Nanobody substitutions against a glutaredoxin domain protein from Tinduovirus TIN3

The target was a glutaredoxin domain-containing protein from Tinduovirus TIN3, and the binder was a 125-residue nanobody. All structures and effects on binding described here came from computational prediction and were not measured.

Target sequence: MKITVFTLPDCAPCSQVKADLNTLGLEFEEVPARENRERWESVVARFPSDRKTGLPCTLIEDGDRTNFIVGWYTGYKDAVKRMTNGE

Starting nanobody: QVQLVESGGGSVQAGGSLRLSCAASGQTSSIYAMGWFRQAPGKEREGVAALVVSSGRTYYADSVKGRFTVSLDNAKNTVYLQMNSLKPEDTALYYCAAWVNLAPDPSRLILHLYWGQGTQVTVSA

Numbering is sequential along each chain and follows no antibody scheme. The site comprised a target loop from F47 to G54 and a strand from R65 to V70, with Y73 alongside. In the starting design, the nanobody's Y32, W99 and CDR2 gathered around the target's P48, S49 and D50. CDR3 ran along the strand, with L109, L111 and L113 making backbone hydrogen bonds to the target's V70, F68 and T66. This design was the first baseline, and each variant was built on and compared with the baseline of the time. Substitutions always refer to the nanobody.

The first variant was V52H/S55Q, in CDR2. V52 had rested against the target's P48 and D50, and S55 had hydrogen-bonded to D50. The result was a large predicted loss, with no reliable placement of the nanobody. The larger side chains may have crowded the loop, although neither could be blamed separately.

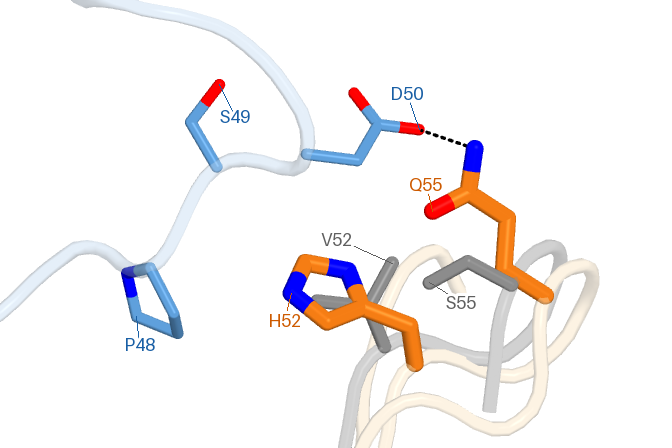
V52H/S55Q beside the target's P48, S49 and D50, with old side chains gray, new ones orange and target residues blue. The close-ups each come from a single predicted structure, whose polar contacts are dashed; the description keeps to bonds found in a majority of the models.

P104F/L111I changed CDR3, where P104 had no consistent target contact and L111 lay against the target's F47 while pairing with the F68 backbone. Predicted affinity was about unchanged. F104 stayed clear of the target, and I111 kept the leucine's contacts and added packing on F68. The nanobody's Y32 traded its contacts with S49 and D50 for a bond to the P48 backbone. One branched hydrocarbon apparently served as well as another at 111, and the baseline was retained.

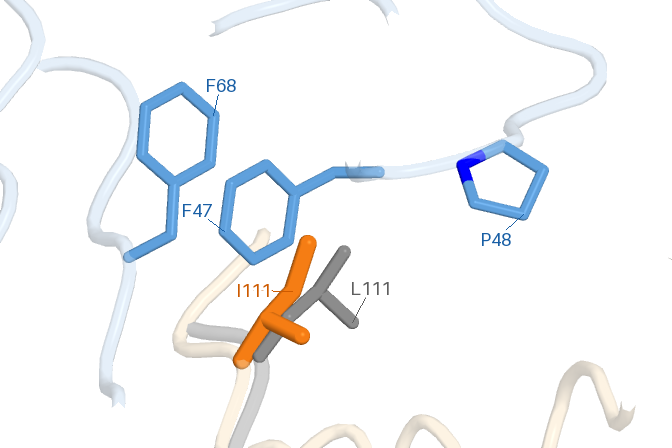
L111I with the target's F47, P48 and F68.

A50P/V52H replaced CDR2 residues that both touched the target's P48, with V52 also reaching D50. The modelled interaction became much weaker, and no dependable complex emerged. Histidine 52 was shared with the first variant, which made it a suspect, but proline could also have distorted the strand leading into CDR2.

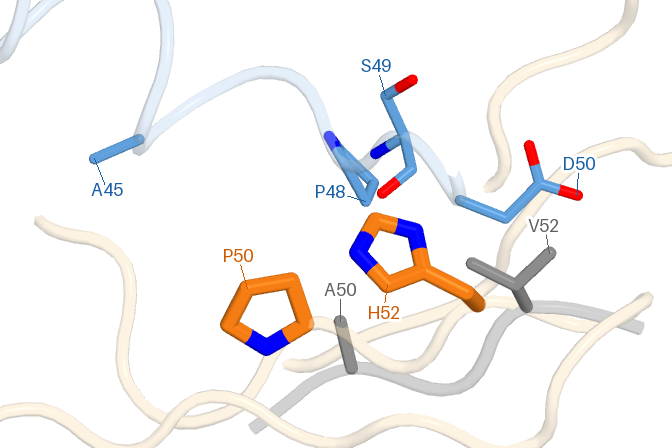
A50P/V52H near the target's A45, P48, S49 and D50.

In Y59E/L109I, the tyrosine had packed on the target's P48 and bonded to the S49 backbone, while the leucine had met V70 through both side chain and backbone. The pair was predicted to impair binding severely, leaving the nanobody's position uncertain. Glutamate might have been repelled by the target's D50, or isoleucine's branch close to the backbone might have fitted poorly at V70.

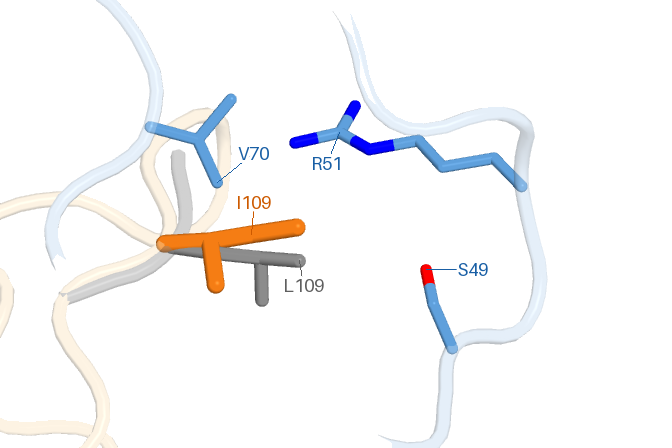
L109I with the target's S49, R51 and V70.

Y59F/L111K removed the hydroxyl from the tyrosine at the target's P48 and S49, and replaced the leucine lying on F47. Predicted affinity decreased. F59 still covered P48 but lost the S49 bond, and K111 packed on F47 and F68 with its backbone pairing intact. The nanobody's Y32 and S107 also lost contacts with the loop. A charge beside these aromatic rings may have been costly, though the missing hydroxyl could have contributed.

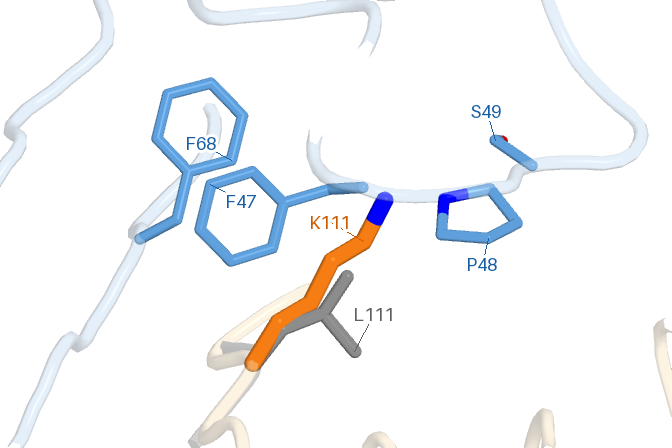
L111K with the target's F47, P48, S49 and F68.

V52I/L109R enlarged the valine on the target's P48 and D50 and put a charged residue in place of the leucine on V70. This gave a predicted gain and became the baseline. I52 extended its packing to S49. R109 kept the V70 contacts and reached into the loop, hydrogen-bonding to S49, T53 and the K52 backbone. Its long stem and multiple donors probably let it link the strand and loop, despite the nearby positive charge of the target's R51. The isoleucine may also have helped.

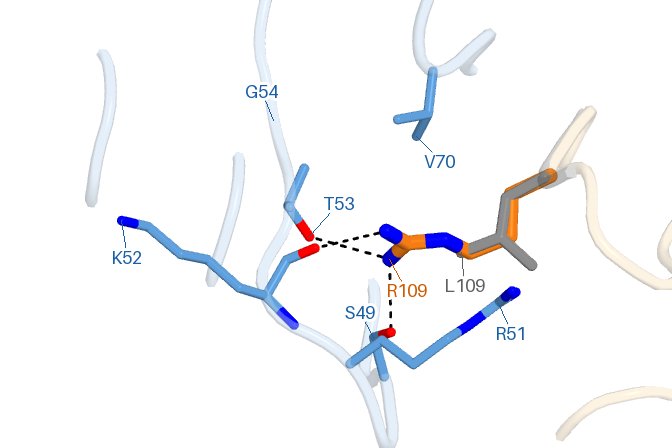
L109R among the target's S49, R51, K52, T53, G54 and V70.

Next came Y59D/R108F, altering the tyrosine at the target's P48 and S49 and an arginine lying against Y73. Predicted binding held roughly level, so the baseline stayed. F108 also packed on Y73, while D59 had no lasting target contact. New contacts from the nanobody's Y32 and R57 to D50, and from A33 to P48, may have compensated, although the S55 bond to D50 went. Y59 thus seemed dispensable here, and a negative charge at 59 was tolerable.

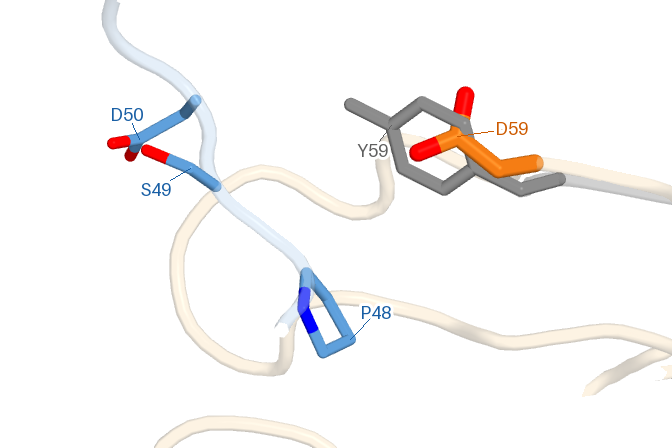
Y59D near the target's P48, S49 and D50.

R109T/L111P replaced the arginine linking the target's V70 to the loop and the leucine at F47 and F68. A large predicted loss followed, without a credible bound arrangement. Proline lacks the backbone NH used in strand pairing, and threonine is too short to reproduce the arginine's reach, so either could have been responsible.

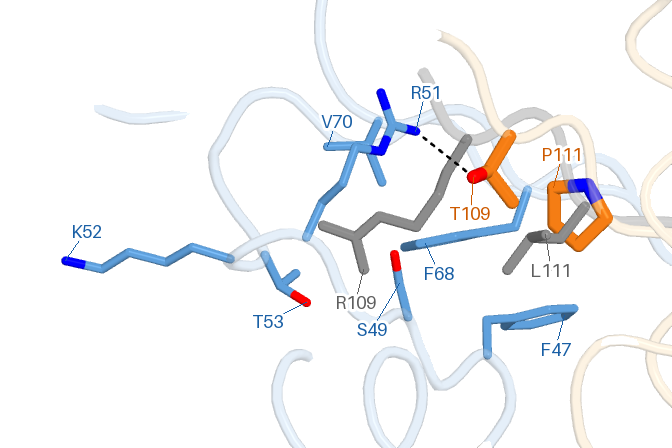
R109T/L111P with the target's F47, S49, R51, K52, T53, F68 and V70.

A33M/R109K changed a CDR1 alanine that only grazed the target's P48, along with the arginine bonded to S49, K52 and T53. Predicted affinity fell sharply, and the nanobody could not be placed with confidence. Lysine kept the charge but lacked arginine's broad array of donors, and methionine may have crowded P48. The pairing left open whether lysine alone would be tolerated.

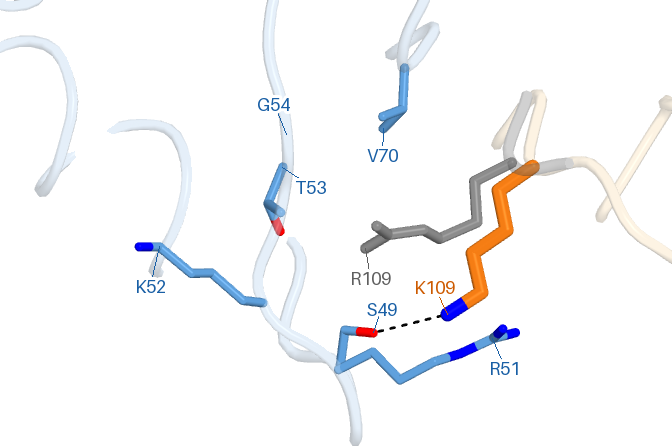
R109K with the target's S49, R51, K52, T53, G54 and V70.

W99F/R109N combined another replacement of that loop-binding arginine with one at the CDR3 tryptophan, which had bonded to the target's R46 backbone and packed on F47 and P48. The modelled interaction was far weaker, with no trustworthy structure. Phenylalanine cannot donate the tryptophan's hydrogen bond and asparagine is much shorter than arginine, so both anchors to the loop may have suffered.

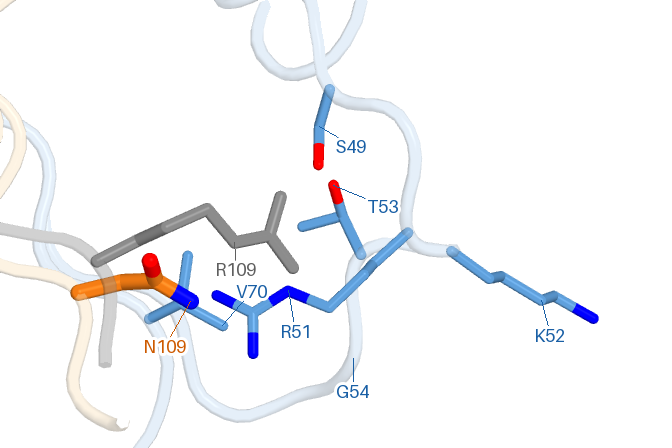
R109N with the target's S49, R51, K52, T53, G54 and V70.

In S54D/I110L, the serine had only brushed the target's D50, and the isoleucine had packed on I69, Y73 and M83. There was no appreciable predicted change, and neither substitution was kept. D54 made no regular contact, while L110 held I69 and M83 but lost Y73. This hydrophobic patch appeared to accept either shape.

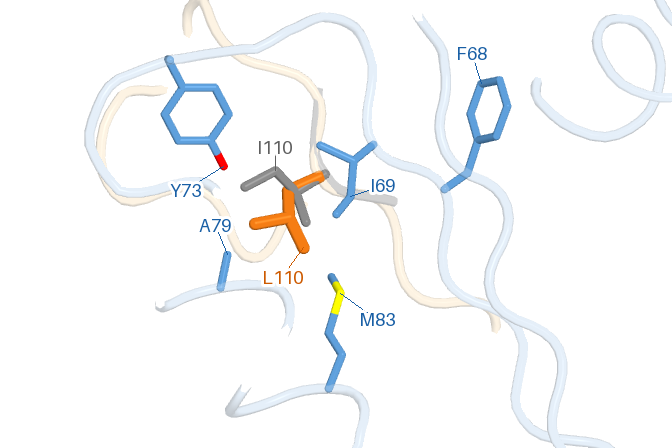
I110L with the target's F68, I69, Y73, A79 and M83.

R108Q/H112R replaced the arginine on the target's Y73 and a histidine that had packed against and hydrogen-bonded to N67. Predicted affinity increased, making this the baseline. Q108 still lay on Y73. R112 kept the N67 contacts, packed on R65 despite their like charges, and bonded to the backbone of E87, while the nanobody's I110 lost M83. The added reach at 112 was a plausible cause, though removing a charge at 108 could also have helped.

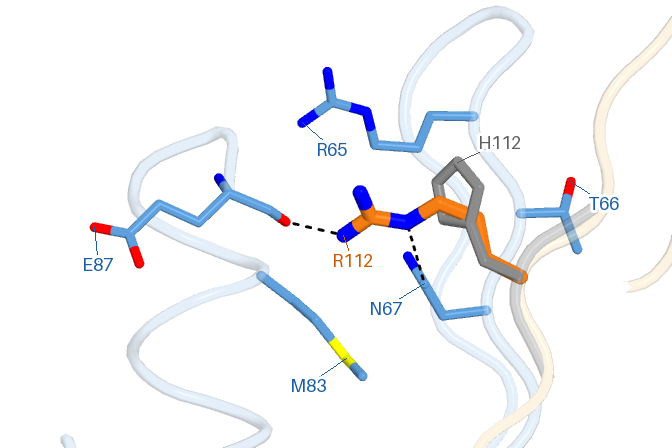
H112R with the target's R65, T66, N67, M83 and E87.

W99Y/R109I revisited the tryptophan at the target's R46, F47 and P48 and the arginine spanning V70 and the loop. It was predicted to impair binding greatly. Y99 reproduced the tryptophan's contacts, but I109 retained only those with V70. Losing the bonds to S49, K52 and T53 was the most visible explanation, although the smaller ring at 99 may have added to the cost.

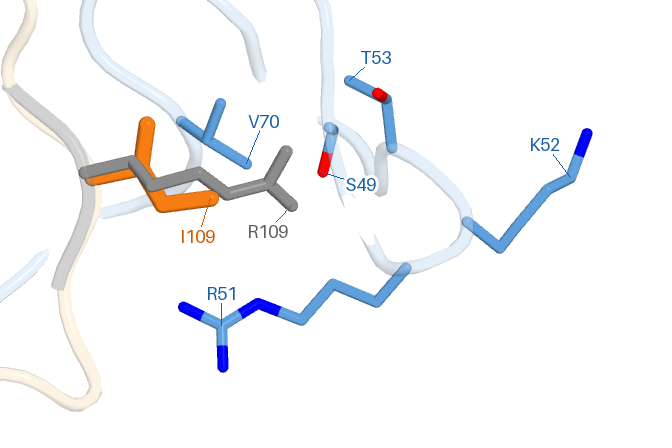
R109I with the target's S49, R51, K52, T53 and V70.

I52Y/R109L enlarged the isoleucine then touching the target's P48 and S49, and returned the loop-binding arginine to leucine. The modelled interaction got weaker. Y52 added packing on D50 and a bond to the S49 backbone, but the nanobody's A50 and Y59 lost their contacts with the loop. L109 kept V70 and packed on R51, without the arginine's side-chain bonds. Those missing bonds and displacement by the bulky ring were both plausible costs.

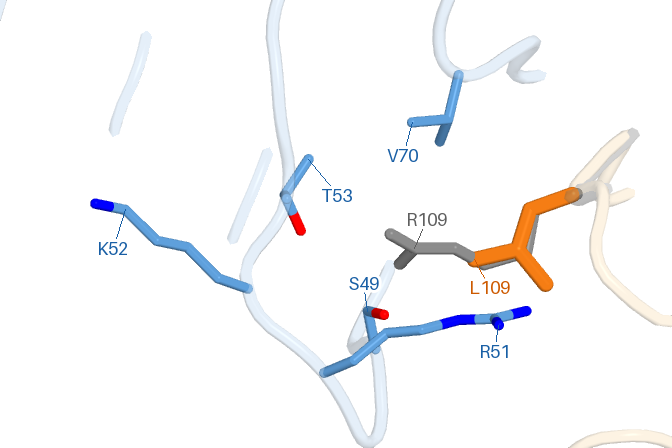
R109L with the target's S49, R51, K52, T53 and V70.

S30G/A103S changed a CDR1 and a CDR3 residue, neither in regular contact with the target. The pair was predicted to improve binding and was adopted as the baseline. Neither new residue engaged the target either. Elsewhere, the nanobody's Y32 bonded to the P48 backbone, Y59 to D50 and P106 to R51, while Y32 and I52 lost their packing on S49. The nanobody's loops may have settled differently, but the contacts did not directly explain the gain.

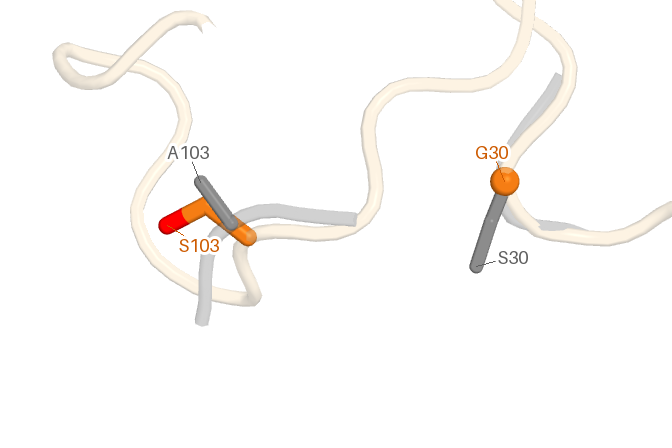
S30G/A103S, with no target residue close enough to be drawn.

R57N/R109N shortened a CDR2 arginine that scarcely reached the target's D50, and the arginine engaging V70, S49, R51, K52 and T53. The outcome was a predicted loss. N57 packed on and bonded to D50, but N109 held only V70. The nanobody's P106, I110 and L111 also lost contacts with R51, A79 and F68, respectively. The new bond at 57 apparently could not offset the loss of reach at 109.

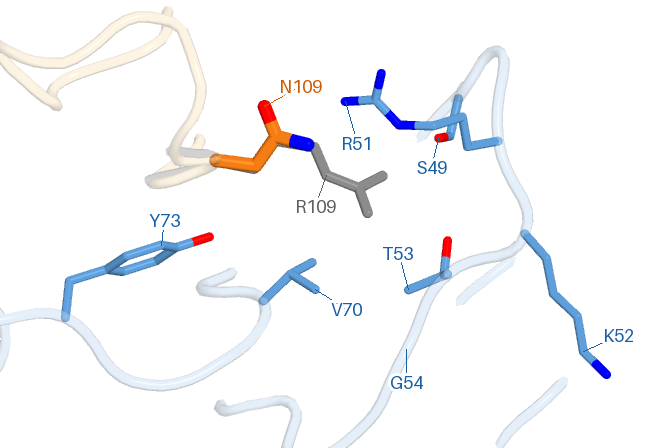
R109N with the target's S49, R51, K52, T53, G54, V70 and Y73.

The best design overall carried S30G/V52I/A103S/R108Q/L109R/H112R. It showed a large predicted gain over the start, with a confidently modelled interface.

Final nanobody: QVQLVESGGGSVQAGGSLRLSCAASGQTSGIYAMGWFRQAPGKEREGVAALIVSSGRTYYADSVKGRFTVSLDNAKNTVYLQMNSLKPEDTALYYCAAWVNLSPDPSQRILRLYWGQGTQVTVSA

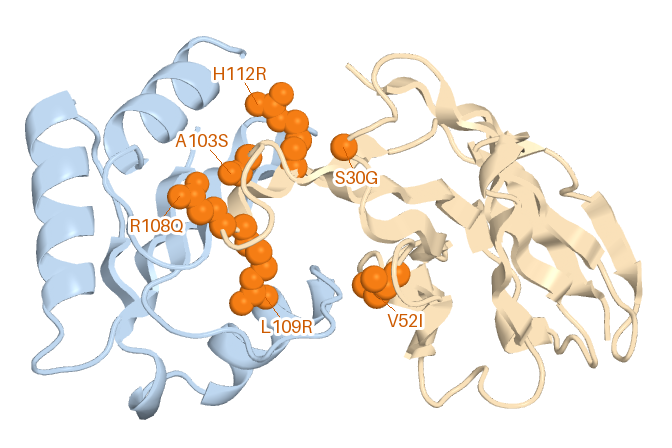
The final complex, with the target pale blue, the nanobody pale orange and side chains that differ from the start as orange spheres.

The predictions favored a binder that paired its CDR3 backbone with the target's T66, F68 and V70 while also gripping the F47 to T53 loop. The most consistent preference was for arginine at 109, bonding to the target's S49, K52 and T53. Every variant that replaced it lost predicted affinity, though each carried a second substitution. Around the target's F47 and P48, the favored nanobody residues were tryptophan at 99, alanine at 33 and 50, and a medium aliphatic side chain at 52, with hydroxyls at 55 and 59 serving D50. Leucine or isoleucine suited 110 and 111, and a long donor at 112 could reach the target's N67 and E87. Positions 54, 104 and 108 appeared permissive.

The predictions argued against proline in the paired CDR3 strand, histidine or tyrosine at 52, lysine at 111, and shorter or purely hydrophobic replacements for R109. Because the substitutions were tried in pairs, each of these cautions remained an inference.